An arginine on a helix of RuvC, the crossover junction endodeoxyribonuclease from Alphaproteobacteria, stood out at the binding site: it met both strands of a 90-residue starting minibinder. Nearby, two target phenylalanines lay against the binder's first helix. All structures and binding effects described here were computed rather than measured, and may be mistaken.

Target sequence: MKILGIDPGLRNMGWGMVVWKNNSFSYINDGFFFQNDELELGQKLLRIFDSLSLLIKETKPDLIGLEQTFVGSGNVSSLKLGMARGICILTAAKLGVKILEIQPKLVKKSITGSGVASKDQVKLMVKNILNIVPKSEDSSDALAVAMSIQSKTIGKLDNGEYSSKLDQAIANALEKEKVNMQK

Starting binder: GLTEEQAKKLEEALKKIMSQPIKTKEDAEEVAKLILENKVPGTFLLLKDKKGNLWINVVNPPYEEDEEKQKEGAKKMAEEFLEKALKILS

Structure prediction before any mutation:
């Protein structure tokens, strides 16, 4: 199974790719996308869409893991991050590739055994598990996402869990709607 | 795989290349020179902003340790980039 992990960002977006086979991870590649500050928002989003589309077409991942973020209300940085994440989800949907989201705390727990691990501890584990030096901090984080989403897929698919907070919120709203209709 | 030093140099080179606004033939030639000097193989996309600047985005740089393969890939990338960039700028 070939897995692409994404550490989303409007300016810098990390990606990392691994194979899960024989109960182990093998490294394929890692990198990052960069959107110049001089580009307008629509051009930044287009650059992410085009770059991710080309990467998916060249590498043909079976699964994409996307790091989920808790959004503080009304924060401009959170809105920009949400737009970058939205483009990743759109791109995966357009190209017919399954995409699942994973919380940062679960990434840390999966890689280090602790949900409160430091970024340096996560980076060290990525380096040791894959036996490589990541090309950047962002791509190191993305490699961690790729490995952790596989652990989530095994446990989450067996339990029938949703892939994102939005999907979970929609499912909860639909469940509440059924209960109300029984009145 | 890459050493720590090699990884840092590659990241720095990629960011430098992708931070260069390209408006003129001379700008495109400078970016091609940076691709060659830093042995940056890969695939790329070009984006033109509304001010007329052209920007390169390196999409899938290989995890390649073999220096001769790096040089060959960088030469191919630089040639393809120049051909496409000069057509857009002309």
């Amino acid at each position: 199974m070939k897995i692409l992990g994404i550490d989303p960002g409007l300016r810098n977006m990390g990606w990392g790719m691994v194979v899960w086979k024989n109960n182990s991870f093998s490294y394929i590649n890692d990198g990052f996308f960069f959107q110049n500050d001089e580009l307008e928002l629509g051009q930044k989003l287009l650059r992410i869409f085009d770059s991710l589309s080309l990467l998916i077409k060249e590498t043909k991942p079976d699964l994409i893991g996307l790091e989920q973020t808790f959004v503080g209300s009304g924060n401009v940085s959170s809105l920009k991050l949400g737009m970058a994440r939205g483009i990743c989800i759109l791109t995966a949907a357009k190209l017919g590739v399954k995409i699942l989201e994973i919380q940062p705390k679960l990434v840390k727990k999966s890689i280090t055994g602790s949900g409160v691990a430091s970024k340096d501890q996560v980076k060290l584990m990525v380096k040791n598990i894959l036996n490589i030096v990541p090309k950047s901090e962002d791509s190191s984080d993305a490699l961690a996402v790729a490995m952790s989403i596989q652990s989530k897929t095994i446990g989450k698919l067996d339990n029938g869990e949703y892939s994102s907070k939005l999907d979970q919120a929609i499912a909860n709203a639909l469940e509440k709607e059924k209960v109300n209709m029984q009145k | 795989g890459l050493t720590e030093e090699q990884a840092k140099k590659l990241e720095e080179a990629l960011k430098k290349i992708m931070s260069q606004p390209i408006k003129t033939k001379e700008d495109a030639e400078e970016v091609a020179k940076l691709i060659l000097e830093n042995k940056v193989p890969g695939t790329f996309l070009l984006l033109k902003d509304k001010k007329g600047n052209l920007w390169i985005n390196v999409v899938n740089p290989p995890y390649e340790e073999d220096e001769e393969k790096q040089k060959e890939g960088a030469k191919k990338m630089a040639e393809e980039f120049l051909e496409k960039a000069l057509k857009i700028l002309s």

Substitutions always refer to the binder. Each mutant was compared with the parent sequence, meaning the best design up to that point.

## Mutant 1: P61H

The binder's loop residue P61 made backbone hydrogen bonds to target N29 and K135. Replacing it with histidine was predicted to be neutral, and the parent sequence stayed. H61 kept both bonds and added packing and another hydrogen bond to target K135, so extra contacts alone did not amount to a gain.

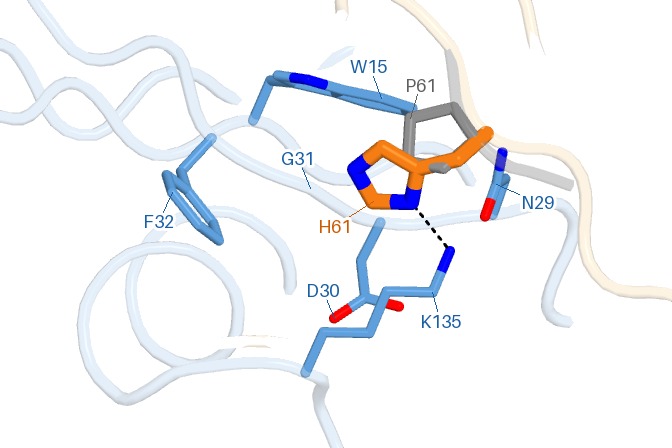
P61H, with the old side chain in gray, the new one in orange and target residues, including N29 and K135, in blue. Throughout, dashed lines are the polar contacts of just the one model drawn; the discussion ignores those that don't recur across predictions.

## Mutant 2: L47T+P61A

L47, on the binder's first strand, rested against target L39, Q43 and R47, while binder P61 bonded to target N29 and K135. The double substitution was predicted to be beneficial and was carried forward. T47 only grazed target Q43 and R47, and A61 retained just the bond to K135, but binder K15 gained contacts with target N12 and F34. Smaller side chains may have let the binder settle differently, though neither substitution was tested alone.

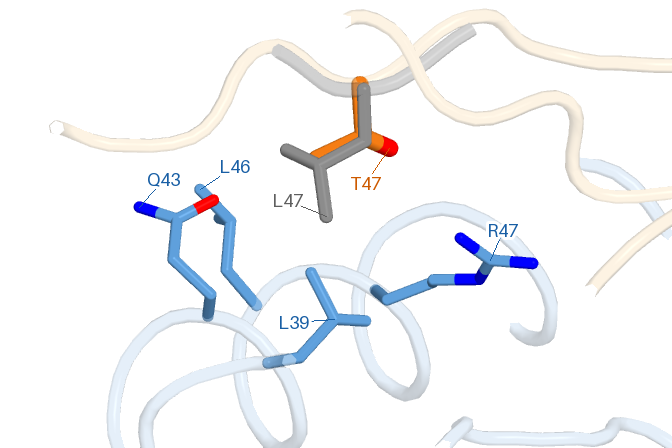
L47T beside target L39, Q43, L46 and R47.

## Mutant 3: N60Y

At the end of the second strand, binder N60 touched target W15 and hydrogen-bonded to N29. Tyrosine here gave a poorer predicted binder and was discarded. Y60 preserved both contacts and reached target T59, but the binder's first helix lost contacts with target K135 and N12. The bulky ring may have been accommodated at the expense of the fit elsewhere.

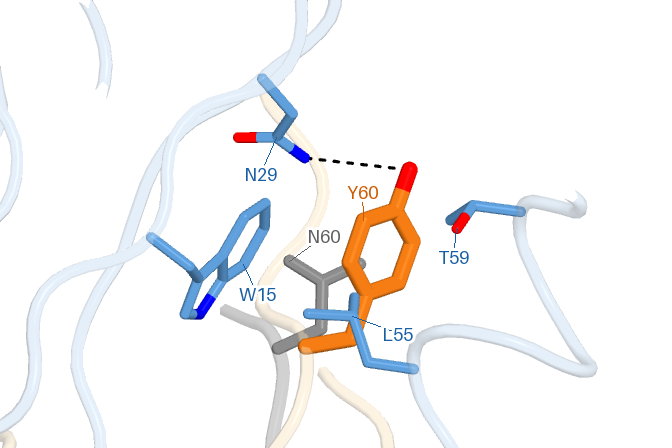
N60Y among target W15, N29, L55 and T59.

## Mutant 4: N57I

Binder N57, in the second strand, hydrogen-bonded to target R47 and S51. With isoleucine in its place, the modelled interface deteriorated, so asparagine stayed. I57 still leaned on target R47, but a hydrocarbon side chain can form neither bond. The loss of a polar partner for the target helix was the likely cost.

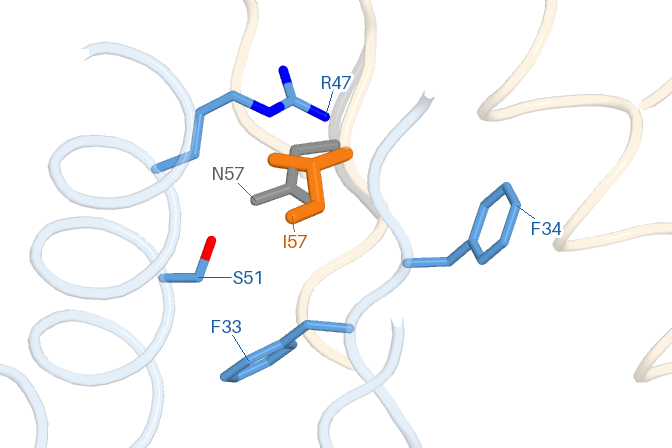
N57I with target F33, F34, R47 and S51.

## Mutant 5: L2I+E11D+M18E

Near the binder's N-terminus, L2 touched target K135. In its first helix, E11 met target F32 and S136, and M18 met target F34. The mutant was predicted to bind much more weakly and was dropped. I2 left target K135, D11 kept F32 but lost S136, and E18 remained against F34. Shortening residue 11 or placing a carboxylate against an aromatic ring could each have contributed.

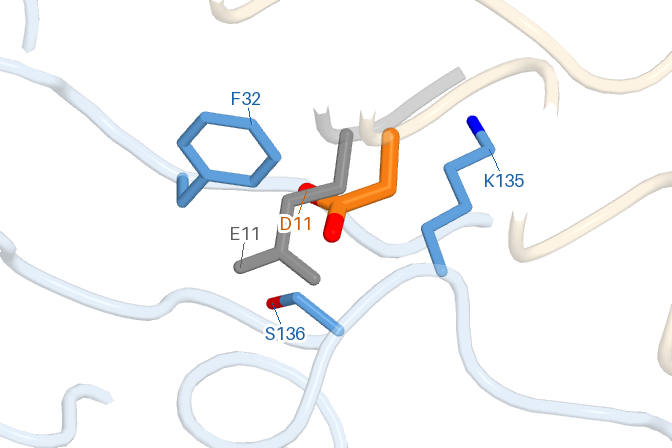
E11D near target F32, K135 and S136.

## Mutant 6: E11D+L45K

Binder E11, the partner of target F32 and S136, was changed along with first-strand L45, which lay on target D50 and L54. The predicted effect was strongly negative, and neither change was kept. K45 held the same neighbours without forming a salt bridge to target D50, while D11 scarcely reached the target. Two large setbacks sharing E11D cast suspicion on the shorter aspartate, without isolating it.

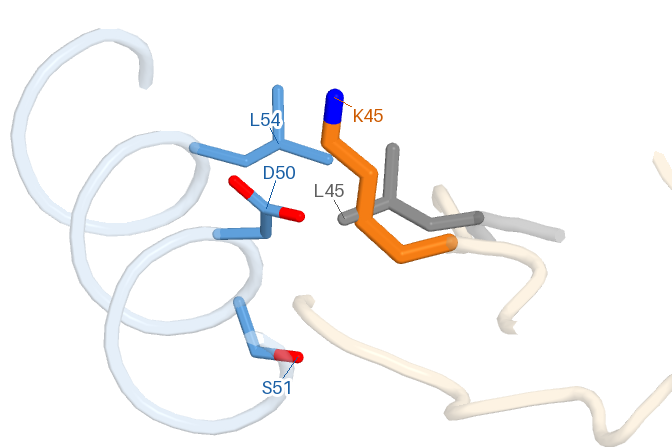
L45K facing target D50, S51 and L54.

## Mutant 7: L2Y+K15R+K48E

Binder L2 contacted target K135, helical K15 met target N12, F32 and F34, and first-strand K48 brushed target Q43. Together the substitutions were predicted to be neutral and were not adopted. R15 formed a salt bridge with target D138, and E48 a backbone hydrogen bond to Q43. Losses, including the bond from binder N57 to target R47 and the packing at position 2, may have offset these gains.

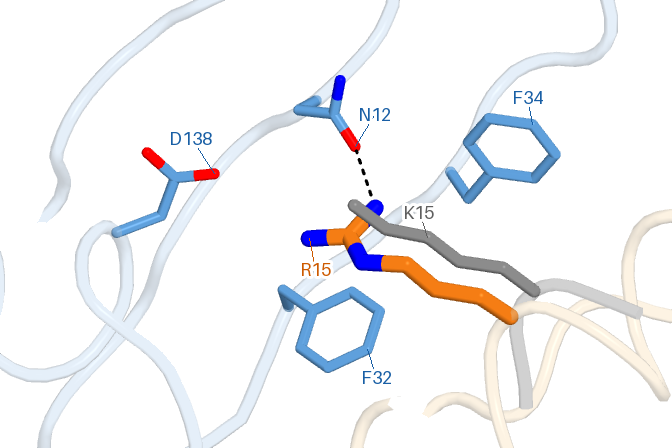
K15R with target N12, F32, F34 and D138.

## Mutant 8: L45V+N60P+E72A

Binder L45 lay on target D50 and L54, and binder N60 met target W15 and N29. E72, in the binder's third helix, had no lasting target contact. The modelled interface improved, making this the new parent sequence.

V45 added target S51 to its neighbours, while P60 made a backbone hydrogen bond to target N29 and packed against K135. A72 remained outside the interface. Valine suits strands and proline restricts the backbone, so both could have steadied the binding surface, but the credit could not be divided.

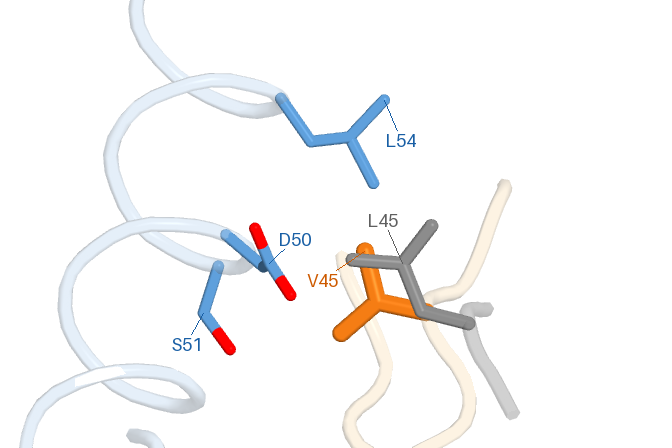
L45V against target D50, S51 and L54.

## Mutant 9: T43V+F44E

On the binder's first strand, T43 contacted target L54 and E58, whereas F44 only skimmed L54. Predicted binding was essentially unchanged, and the parent sequence stood. Both new residues reproduced the old contacts, probably because valine resembles threonine in shape and position 44 was peripheral.

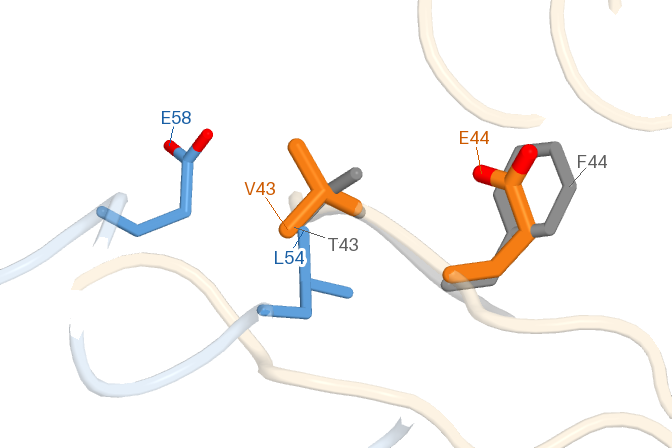
T43V+F44E beside target L54 and E58.

## Mutant 10: K50L

K50, in the loop between the binder's strands, formed a salt bridge with target E40. Leucine was predicted to be neutral and was not retained. L50 lost the bridge and made only glancing contact with target E40 and Q43. Surface ion pairs compete with water, which may explain why this one seemed dispensable.

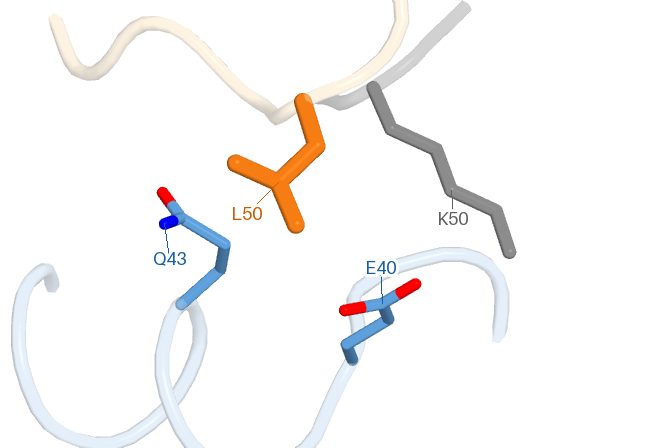
K50L near target E40 and Q43.

## Mutant 11: K15H+N57K+V58W

Binder K15 lay against target F32 and F34. Binder N57 touched target F33 and hydrogen-bonded to R47, S51 and the F34 backbone, while its neighbour V58 grazed target F32 and F33. The combination was predicted to be severely deleterious and was rejected. No reliable binding arrangement emerged, so new contacts could not be assigned. A lysine near target R47 might have brought repulsion, and tryptophan might have crowded the strand.

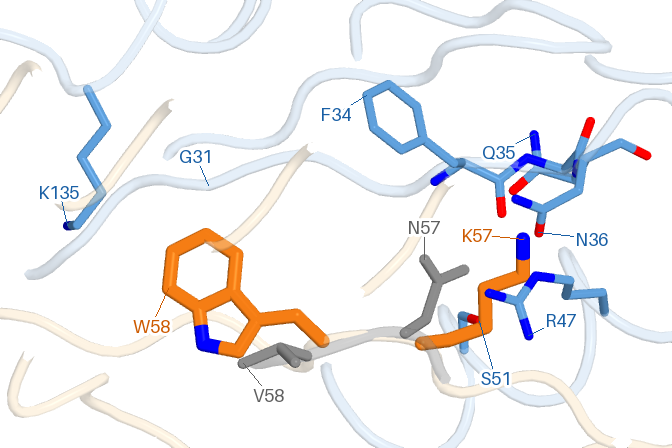
N57K+V58W laid onto the pose of the parent sequence, near target F34, R47 and S51.

## Mutant 12: K39G

The binder's loop residue K39 had no persistent partner on the target. Glycine left predicted binding about the same and was not carried forward. G39 made no steady contact either, consistent with a position outside the interface.

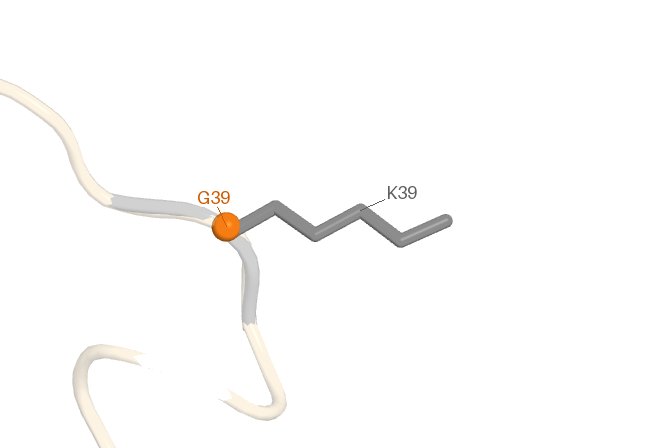
K39G, with no target residue close enough to be drawn.

## Mutant 13: V58I

Binder V58 made only faint contact with target F32 and F33. Isoleucine had a neutral predicted effect, so valine remained. I58 was equally marginal, suggesting that one extra carbon found nothing useful to fill.

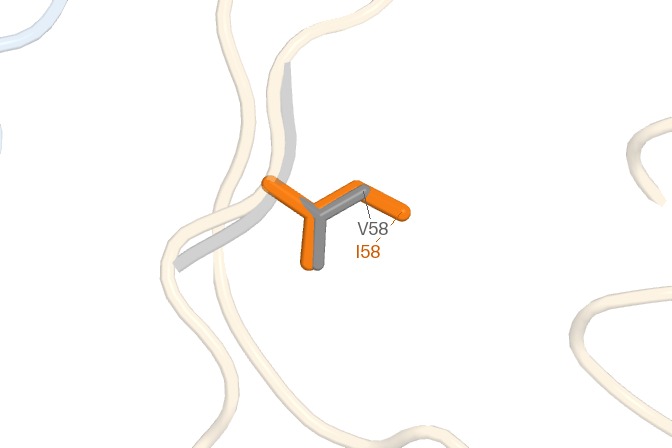
V58I, with no target residue within drawing distance.

## Mutant 14: E4R+A7Y

Early in the binder's first helix, E4 formed a salt bridge with target K127, and both E4 and A7 touched target V133. This mutant was a poorer predicted binder and was set aside. Y7 still met target V133, but R4 placed a positive charge beside K127. Turning attraction into repulsion was a plausible cause, although the bulk of tyrosine could also have mattered.

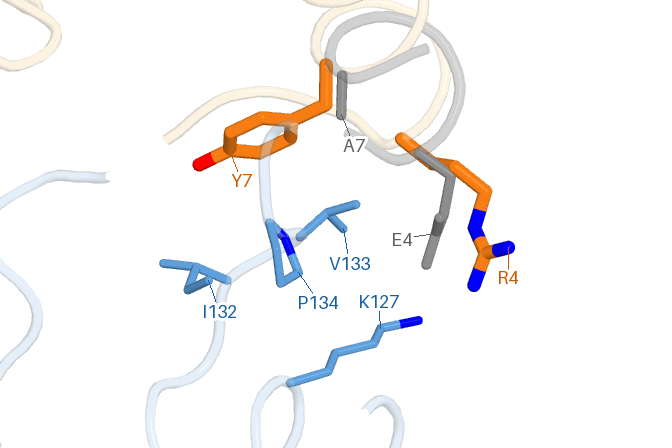
E4R+A7Y with target K127, I132, V133 and P134.

## Mutant 15: T43V+F44M+P62F

Binder T43 met target L54 and E58, F44 brushed target L54, and loop residue P62 lightly touched target I28 and N29. The modelled interface deteriorated sharply, and the parent sequence was retained. Local contacts changed little and did not explain the size of the drop. Since T43V had been tolerated in mutant 9, suspicion fell on F44M or on exchanging a rigid loop proline for phenylalanine.

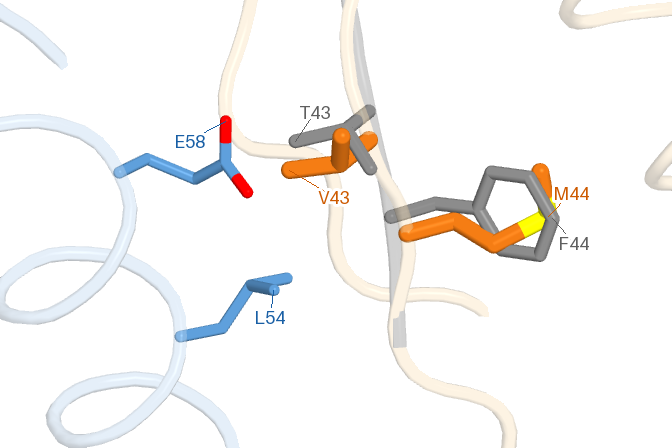
T43V+F44M next to target L54 and E58.

## Mutant 16: N57S

Serine replaced binder N57, which touched target F33 and bonded to R47, S51 and the F34 backbone. The mutant was predicted to bind more tightly and became the parent sequence.

S57 kept only the packing on target F33 and the hydrogen bond to S51. Elsewhere, binder M18 gained contacts with target F33 and R47, and binder T47 reached target L46. Read alongside N57I, this suggested that the bond to target S51 was the valuable one, and that a smaller polar residue let its surroundings fit better.

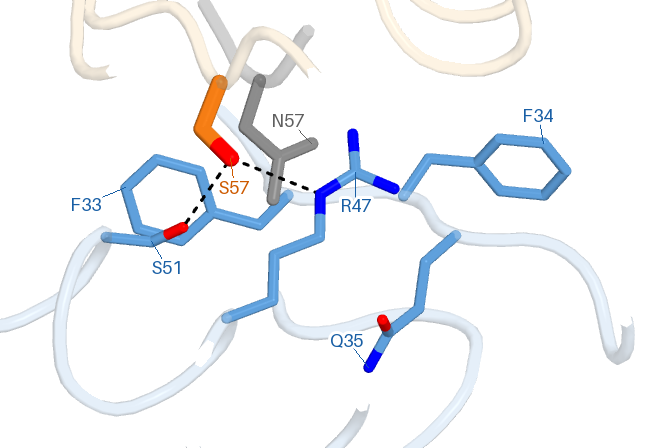
N57S among target F33, F34, R47 and S51.

## Mutant 17: E4N+A7G+I56F

Binder E4 paired with target K127, A7 skimmed target V133 to K135, and second-strand I56 made a backbone hydrogen bond to target R47. The result was a far poorer predicted binder, which was discarded. F56 preserved the backbone bond, but N4 lost the salt bridge. That loss, a helix loosened by glycine, or strand crowding by phenylalanine could each have played a part.

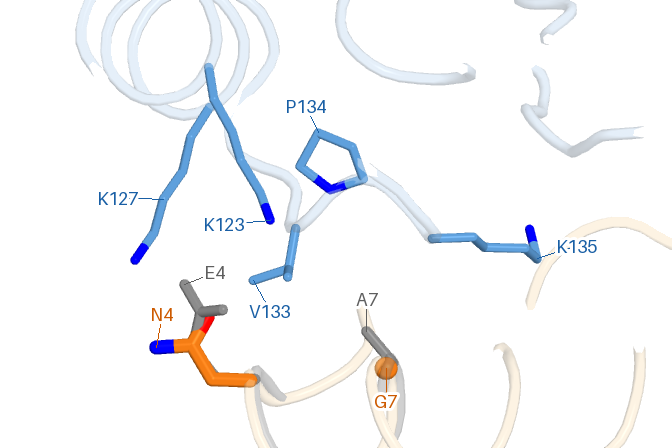
E4N+A7G near target K127, V133 and K135.

## Mutant 18: A7S+V45E

Binder A7 lay at the edge of the target loop around P134, and binder V45 rested on target D50 and L54. The pair was predicted to be neutral and was not adopted. S7 hydrogen-bonded to the backbone of target P134, while E45 kept the neighbours of valine. Either an acid near target D50 cost little, or the new bond compensated.

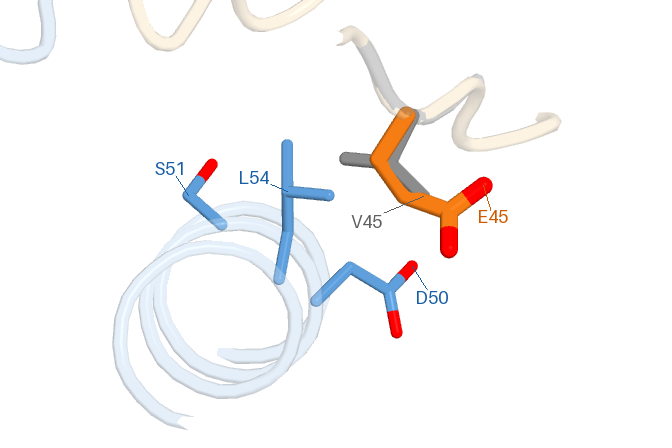
V45E facing target D50, S51 and L54.

## The resulting design

Mutant 16 was the best design overall and a far better predicted binder than the start, with a confidently modelled interface. It carried L45V+L47T+N57S+N60P+P61A+E72A.

Final binder: GLTEEQAKKLEEALKKIMSQPIKTKEDAEEVAKLILENKVPGTFVLTKDKKGNLWISVVPAPYEEDEEKQKAGAKKMAEEFLEKALKILS

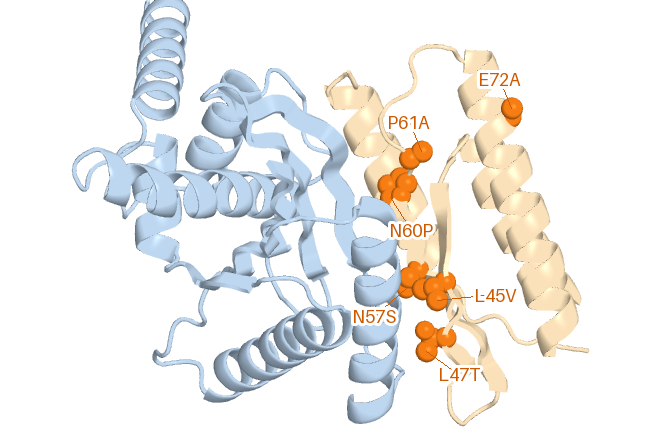
The final complex, with the target in pale blue, the binder in pale orange and side chains that differ from the start as orange spheres.

The predictions favored compact side chains on the strands facing the target helix. The clearest case was binder position 57, where a small polar residue bonded to target S51 did best. Around it, binder V45 and V59 covered target L54, T47 hydrogen-bonded to target D50, and W55 and the I56 backbone held target R47. Valine at 45, threonine at 47, proline at 60 and alanine at 61 were favored only as parts of combinations.

On the binder's first helix, the favored designs kept glutamate at 4 opposite target K127, glutamate at 11 reaching target F32 and S136, and hydrophobic L14 and M18 against the target's phenylalanines. The predictions argued against isoleucine at binder position 57 and tyrosine at 60, and against combinations that removed the charge at 4, shortened residue 11, enlarged 57 and 58 together, or replaced P62. Added contacts at the rim brought little predicted benefit, and the site appeared to reward close fit with a few well-placed polar groups.